The target is molybdopterin adenylyltransferase, an enzyme of molybdenum cofactor biosynthesis. Its site here spans a strand, neighbouring loops and adjoining helices, offering exposed backbone, nonpolar side chains and several acidic groups to a helical, 92-residue minibinder.

Target sequence: MNVLRIGLVSVSDRASSGVYQDKGIPELESWLSSALTTPFEVETRLVPDEQPMIEQTLCELVDERGCHLVLTTGGTGPARRDVTPDATLAVADREMPGFGEQMRQISLRFVPTAILSRQVGVLRKQALIINLPGQPKSIKETLEGLKDADGKVIVAGIFASVPYCIQLLEGPYIETNVDVVAAFRPKNAVREIKD

Starting binder: GFFDQFKDSSRDKQFMVIAFFAMRSIYKGDRELLDELLEFVKERVKGDDEKYEKIKKYLEEQYEKYKGEPYIEGAEKLQREIFKKIEEIFNE

Structure prediction before any mutation:
């Protein structure tokens, strides 16, 4: 459990059938490389919009692959085939409502239809699982939050809370590039960095 | 088993399922999963032994080439290529 392991799941019939090249996973990989200073390993999965296959994938990444964090894209709207939150809740030990609430708060600054998003955050065993928006450009805003022209945070992104959440689950201590996103911890949870 | 839920699905869905579980068998090195998947394929070609043998050969070649790799660079591309190949053979 010393190496940070991150699962990236793209849920898309179109990407799975080759009609569309998935852009969600590459965007997430790029963002993680810029945002984290802690070494990490990534596992990716491309999954059709089928609830039982999404459930199996989430369980595999958490239970068999030992992921501490799983990020999904796609399938979070209100349509019949949008089943990612349903699959996520089905495998959850416990829901973390604040993640979904904050993601909608961020999105509502841009579009009123953000209330249609069914995104959730949950805990399963040692892992935090979060459904992200399907649009690649929205991923950065959701994770980092919103900054003014001087780079000052106006609205906190959800990734400000992810390192401490994983620490509370007894996972790796995650350090971030503060120019991208600053991880928040209470003073007593901050560790001394040694070389 | 698990694949029975897809037996009446659209052809595109069945191809997605085949490609997905081919990749899972590959990166886990799980020959038993591959054999179960091949039984599903056999049922889908409805007695067309030539199509079955082409698909079996193709999937076994991908399995042997990549099996047991916990991370495959370009895995999403390989999964799409498997989808396209399965689709091609079914539509011959």
């Amino acid at each position: 459990m010393n190496v940070l392991r991150i699962g990236l799941v793209s849920v898309s019939d179109r990407a799975s059938s080759g009609v569309y090249q998935d852009k969600g996973i590459p965007e997430l990989e790029s963002w993680l490389s810029s945002a984290l200073t802690t070494p990490f390993e990534v596992e990716t999965r491309l999954v059709p919009d089928e609830q039982p296959m999404i459930e199996q994938t989430l369980c595999e990444l958490v239970d068999e692959r030992g992921c501490h964090l799983v990020l999904t894209t796609g399938g979070t709207g209100p349509a019949r085939r949008d089943v990612t939150p349903d699959a996520t809740l089905a495998v959850a030990d416990r829901e973390m409502p604040g993640f979904g609430e904050q993601m909608r708060q961020i999105s509502l600054r841009f579009v009123p239809t953000a209330i249609l998003s069914r995104q959730v955050g949950v805990l399963r065993k040692q892992a935090l699982i979060i459904n992200l928006p399907g649009q690649p450009k929205s991923i950065k805003e959701t994770l980092e939050g919103l900054k003014d022209a001087d780079g000052k945070v106006i609205v906190a992104g959800i990734f400000a809370s992810v390192p401490y959440c994983i620490q509370l689950l007894e996972g790796p201590y995650i350090e971030t590039n503060v120019d991208v996103v600053a991880a928040f911890r209470p003073k007593n949870a901050v560790r001394e960095i040694k070389d | 088993g698990f694949f029975d839920q897809f037996k009446d699905s659209s052809r595109d869905k069945q191809f997605m399922v085949i490609a997905f579980f081919a990749m899972r068998s590959i990166y886990k090195g799980d020959r038993e999963l591959l054999d179960e998947l091949l039984e599903f394929v056999k049922e889908r070609v409805k007695g067309d032994d030539e199509k079955y043998e082409k698909i079996k050969k193709y999937l076994e070649e991908q399995y042997e080439k990549y099996k047991g790799e916990p991370y495959i660079e370009g895995a999403e591309k390989l999964q799409r290529e498997i989808f396209k190949k399965i689709e091609e053979i079914f539509n011959e």

All structures and binding effects described here are computed predictions, none of them measured. Each variant is made from, and compared with, the best design so far, called the reference.

## Variant 1: R24L

Arg24, in the binder's second helix, only grazes the target's Gln56 and Glu60. Replacing it with leucine is expected to hurt severely. The variant finds no reliable docking position and is dropped. Such faint contacts hardly explain the loss, although a long, positive side chain plausibly suits this acidic surface better than a hydrocarbon does.

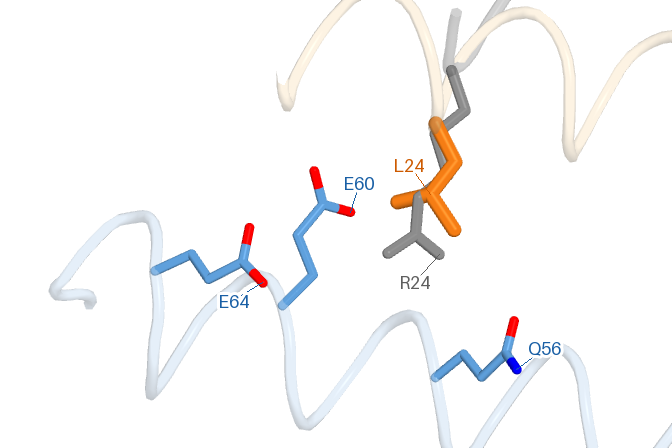
R24L beside the target's Gln56, Glu60 and Glu64, with the old side chain in gray, the new one in orange and target residues in blue. Each close-up shows one of several predicted models, with close polar atoms joined by dashes; the text goes by what most predictions agree on, which may be fewer bonds.

## Variant 2: R80Q

Arg80, in the binder's fifth helix, rests against Gly18 in a target loop. With glutamine here, the design scores far above the reference and takes its place.

Gln80 keeps the Gly18 contact and adds hydrogen bonds to the backbone of the target's Ala15 and Tyr20. Its shorter, neutral amide can both donate and accept hydrogen bonds, which probably suits this exposed backbone. Elsewhere, binder Tyr27 bonds to the Thr44 backbone and binder Glu76 meets Ile25, while binder Lys13 loses its salt bridge to Asp13.

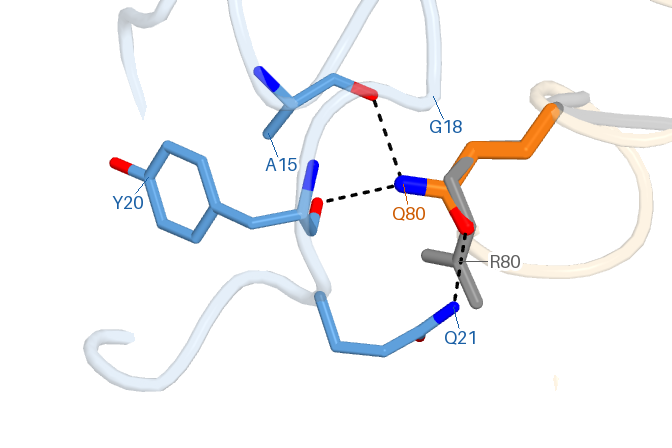
R80Q with the target's Ala15, Gly18, Tyr20 and Gln21.

## Variant 3: F83Y

Further along the same helix, binder Phe83 lies against the target's Ser17. The tyrosine variant scores level with the reference and is not kept. Tyr83 makes the same contact, suggesting that the ring does the work and the added hydroxyl contributes little.

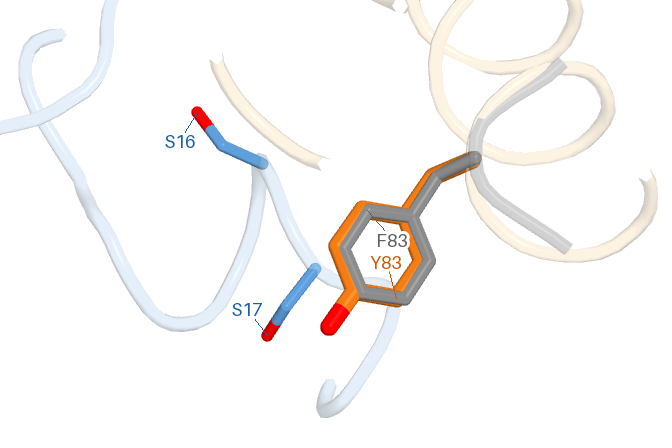
F83Y next to the target's Ser16 and Ser17.

## Variant 4: P70A

Pro70 sits in a binder loop, just brushing the target's Glu43, Arg45 and Arg65. Alanine is expected to make little difference, so proline stays. Ala70 remains marginally in touch with Glu43 and Arg65, and the loop apparently manages without proline's rigidity.

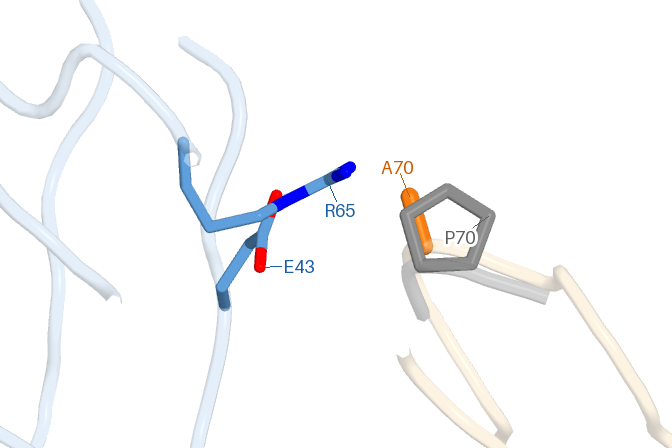
P70A near the target's Glu43 and Arg65.

## Variant 5: Y27W

Tyr27, in the binder's second helix, lies along the target's Arg45 and hydrogen-bonds to the Thr44 backbone. The tryptophan variant scores below the reference and is set aside.

Trp27 still meets Arg45 but lacks the hydrogen bond. Binder Met16 also loses Ser17, Glu76 loses Ile25, and Gln80 loses its bond to Tyr20. These scattered losses suggest that the bulkier ring disturbs how the whole binder sits.

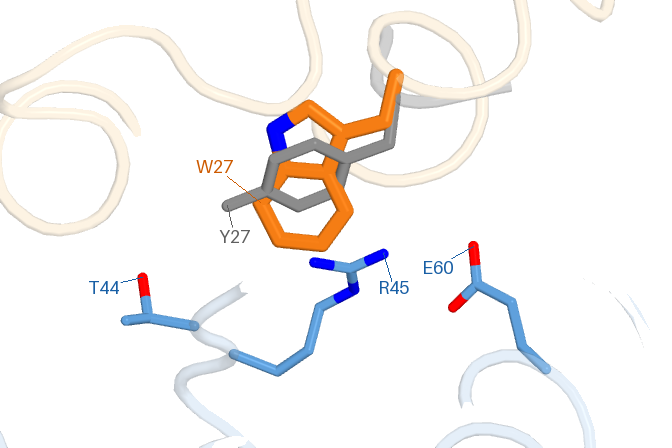
Y27W with the target's Thr44, Arg45 and Glu60.

## Variant 6: F21S

Phe21, also in the second helix, presses against the target's Met53. Exchanging it for serine is expected to help, and this variant becomes the reference.

Ser21 has no lasting contact with the target. Binder Gln5 now reaches Pro52, while binder Glu76 leaves Ile25 and approaches the similarly charged Asp22. These changes offer no clear explanation. Other binder side chains already cover Met53, so removing one large ring may let the helices settle more comfortably.

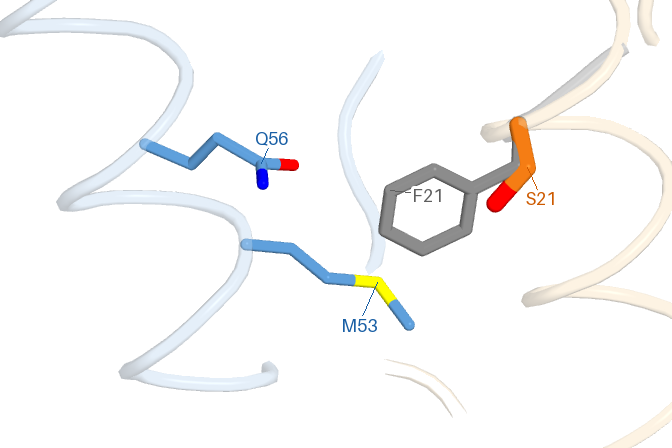
F21S beside the target's Met53 and Gln56.

## Variant 7: F83M

Binder Phe83, which contacts the target's Ser17, now becomes methionine. The result scores below the reference, and phenylalanine is retained.

Met83 still touches Ser17. Binder Lys28 even gains a salt bridge to Glu60, and Glu76 moves from Asp22 back to Ile25, so the contacts do not account for the decline. Given that tyrosine is tolerated, a flat, rigid ring may fit here better than a flexible chain.

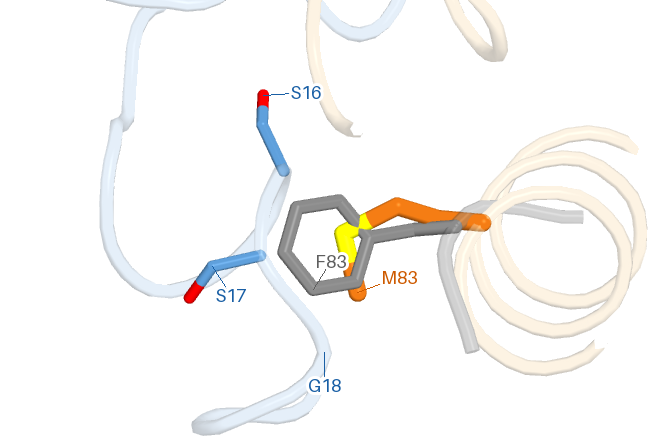
F83M with the target's Ser16, Ser17 and Gly18.

## Variant 8: P70A

In the current reference, binder Pro70 skims the target's Glu43 and Arg65. Substituting alanine in this setting leaves the predicted binding essentially unchanged, and the edit is not adopted. Ala70 lightly touches both residues and Arg45, as might be expected of a position at the rim of the interface.

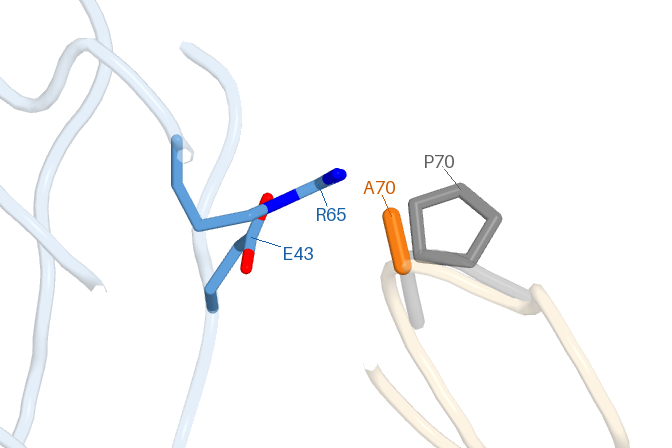
P70A alongside the target's Glu43 and Arg65.

## Variant 9: R24T

Binder Arg24 now lies against the target's Gln56 and Glu60, forming a hydrogen bond with the first and a salt bridge with the second. With threonine in its place, the design scores far below the reference and is discarded. Thr24 scarcely reaches Gln56. It likely lacks both the length and the charge to engage this target helix.

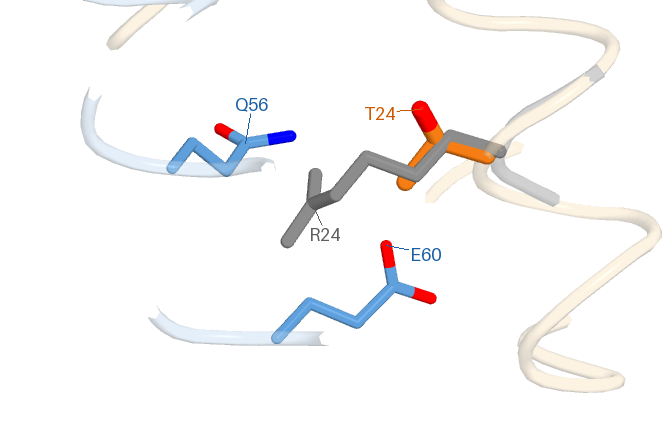
R24T facing the target's Gln56 and Glu60.

## Variant 10: R24L

Here leucine replaces the same binder arginine, with its bonds to the target's Gln56 and Glu60. The edit is expected to hurt badly, so Arg24 remains.

Leu24 does lie against both residues, and binder Glu76 regains Ile25, but the hydrogen bond and salt bridge are gone. Filling the space seems insufficient: leucine covers polar groups without giving them a partner.

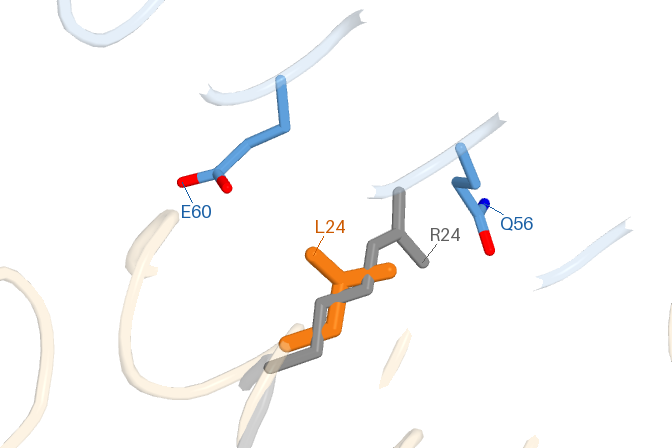
R24L against the target's Gln56 and Glu60.

## Variant 11: S9K and Y27R

Ser9, in a binder loop, has no stable target contact, while binder Tyr27 touches Arg45 and bonds to the Thr44 backbone. Together, lysine at 9 and arginine at 27 score above the reference, and both are carried forward.

Lys9 forms a salt bridge with the target's Glu50. Arg27 preserves both of tyrosine's contacts, although it brings positive charge close to Arg45. Elsewhere, binder Phe2 picks up Pro52 and Lys13 recovers its bridge to Asp13, while Met16 loses Ser17 and Arg24 loses its Gln56 hydrogen bond and close packing with Glu60. Better charge pairing is a plausible reason for the gain, but neither edit can be credited alone.

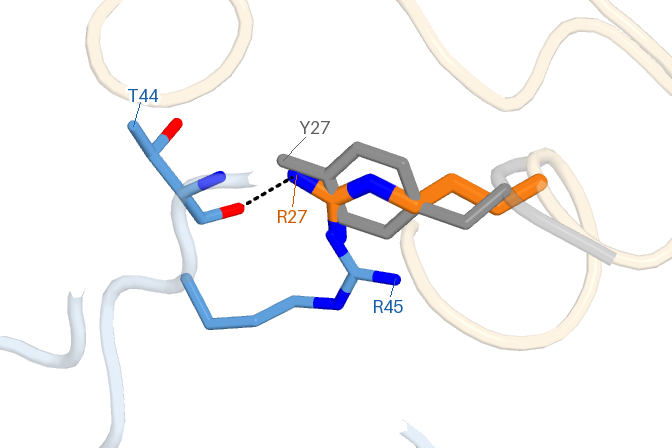
Y27R with the target's Thr44 and Arg45.

## Variant 12: K9R and F20K

Binder Lys9 pairs with the target's Glu50, and Phe20, in the second helix, nestles against Val47, Pro48 and Met53. Changing them to arginine and lysine, respectively, is expected to hurt greatly, and neither edit is kept.

No convincing bound arrangement emerges. K9R preserves charge, whereas F20K puts a charge into a nonpolar patch, where shedding water is costly. F20K is therefore the likelier cause, though it is not tested alone.

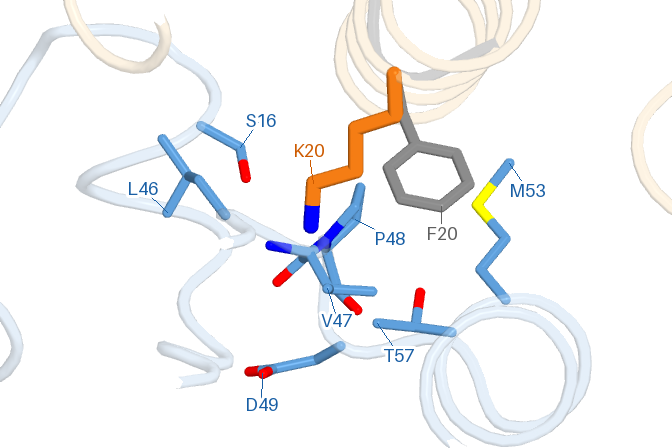
F20K, with the variant overlaid on the earlier design's pose, among target residues including Val47, Pro48 and Met53.

## Variant 13: F2Y and Y71N

Phe2, in the binder's first helix, covers the target's Pro52, Met53 and Gln56. Binder loop residue Tyr71 touches Glu43 and hydrogen-bonds to it and to Arg5. Tyrosine at 2 with asparagine at 71 scores about even with the reference, which stands.

Tyr2 keeps only Gln56, and Asn71 merely grazes Val42 and Glu43. The lost contacts may be peripheral, or the two edits may have offsetting effects.

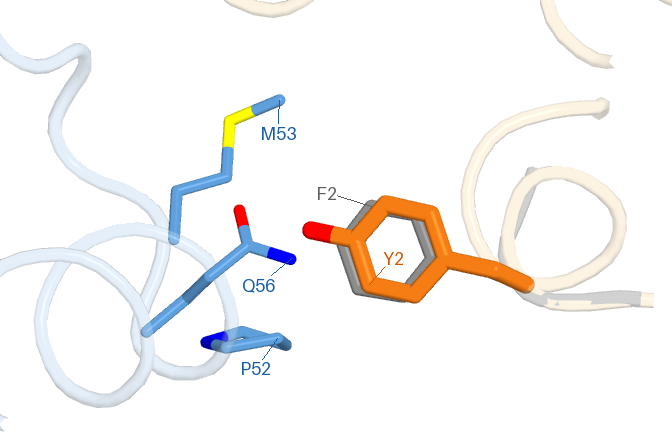
F2Y beside the target's Pro52, Met53 and Gln56.

## Variant 14: R24H and F83L

Binder Arg24 touches the target's Gln56 and pairs with Glu60, while binder Phe83 contacts Ser17. With histidine at 24 and leucine at 83, the variant scores far below the reference and is dropped.

His24 meets Gln56 and Glu60 without a salt bridge, and Leu83 still reaches Ser17. Binder Phe2 loses Gln56, Gln79 loses its packing with Leu46, and Gln80 loses a hydrogen bond to Gln21. Either edit could contribute: histidine is short and mostly neutral, and leucine lacks an aromatic ring.

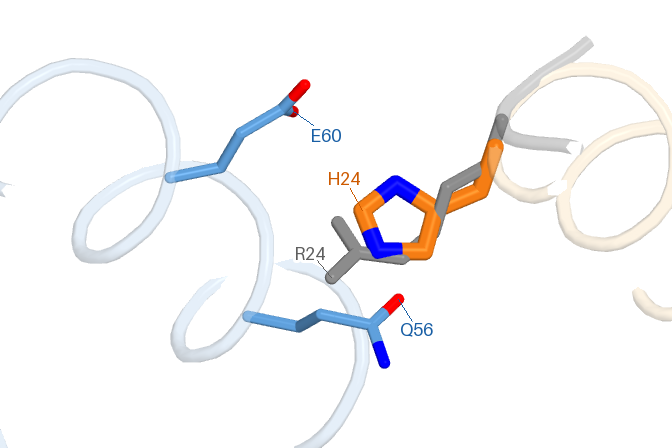
R24H near the target's Gln56 and Glu60.

## Variant 15: E76Y and Q79I

In the binder's fifth helix, Glu76 touches the target's Ile25 and Leu46 and hydrogen-bonds to Thr44. Gln79 lies against Leu46 and bonds to its backbone. Making them tyrosine and isoleucine, respectively, is expected to hurt severely, so the originals stay.

The variant cannot be placed on the target with confidence. Isoleucine's side chain cannot hydrogen-bond, and tyrosine is much bulkier than glutamate. The pair probably disrupts polar pairing along the target strand, but their shares cannot be separated.

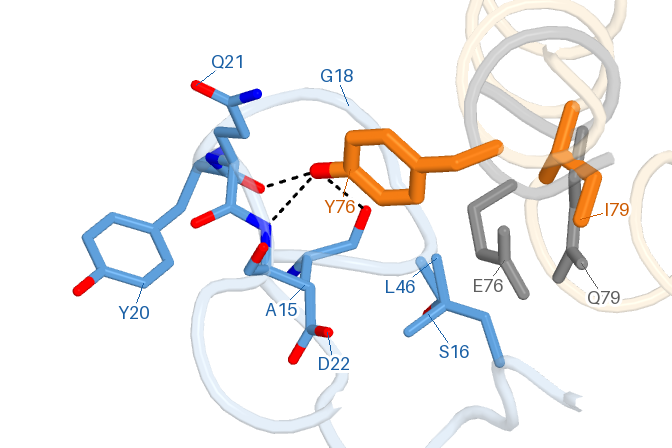
E76Y and Q79I with target residues including Tyr20, Gln21, Asp22 and Leu46.

## Variant 16: F6D

Phe6, in the binder's first helix, rests on the target's Glu50 and Met53. The aspartate variant scores far below the reference and goes no further.

Asp6 holds no steady contact, and binder Phe2 loses Pro52, Met53 and Gln56, although Arg24 regains its hydrogen bond to Gln56. Removing the ring and placing an acid near Glu50 probably loosens the first helix from the target.

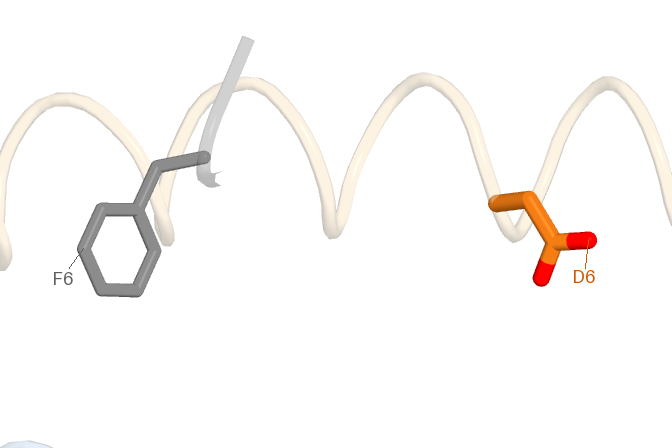
F6D, with the old binder overlaid on the new pose and no target residue near enough to be drawn.

## Variant 17: V17L and R27Y

Val17, in the binder's second helix, contacts the target's Met53, while binder Arg27 lies along Arg45 and bonds to the Thr44 backbone. Leucine at 17 with tyrosine restored at 27 is expected to have little net effect, and the reference is retained.

Leu17 keeps Met53, and Tyr27 keeps Arg45 without the backbone bond. Binder Arg24 bonds to Gln56, while Glu76 trades its Thr44 hydrogen bond for one to the backbone of Asp22, near that residue's like charge. This hints that arginine is not essential at 27, though V17L could mask a difference.

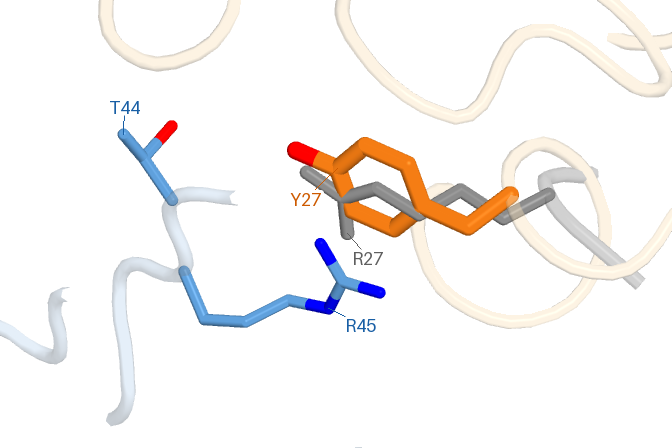
R27Y beside the target's Thr44 and Arg45.

## The resulting design

The best design overall is variant 11, carrying R80Q, F21S, S9K and Y27R. It scores far above the starting binder, and its interface is predicted with confidence.

Final binder: GFFDQFKDKSRDKQFMVIAFSAMRSIRKGDRELLDELLEFVKERVKGDDEKYEKIKKYLEEQYEKYKGEPYIEGAEKLQQEIFKKIEEIFNE

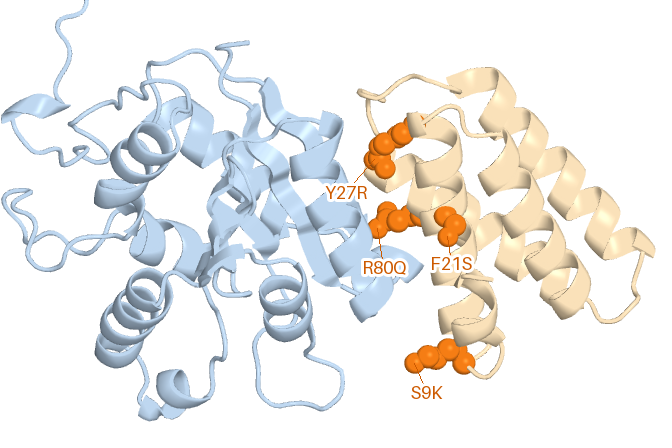
The whole final complex, with the target in pale blue, the binder in pale orange and side chains that differ from the start as orange spheres.

## What the predictions favor

At the centre, the predictions favor nonpolar cover for the target's Pro48, Met53 and their neighbours, supplied by binder Phe6, Met16, Val17 and Phe20. More bulk is not always useful, since serine is preferred to phenylalanine at 21.

Around this patch, the target's acids are met by positive binder residues: Lys9 and Lys13 at Glu50, Lys13 at Asp13, Arg24 at Glu60 and Lys28 at Glu64. Arg24 has the strongest support, as every replacement tried scores far lower.

The target's strand and adjacent loop favor hydrogen-bonding partners: glutamine at binder position 80 and, on less direct evidence, Glu76 and Gln79. Position 83 prefers an aromatic ring against Ser17, position 27 accommodates tyrosine or arginine, and position 70 accepts proline or alanine.

The changes to avoid are an acid at 6, a short or neutral residue at 24, tryptophan at 27 and methionine at 83. Judging from paired edits, the predictions also disfavor a charge at 20 and the joint replacement of polar residues 76 and 79 with more hydrophobic ones.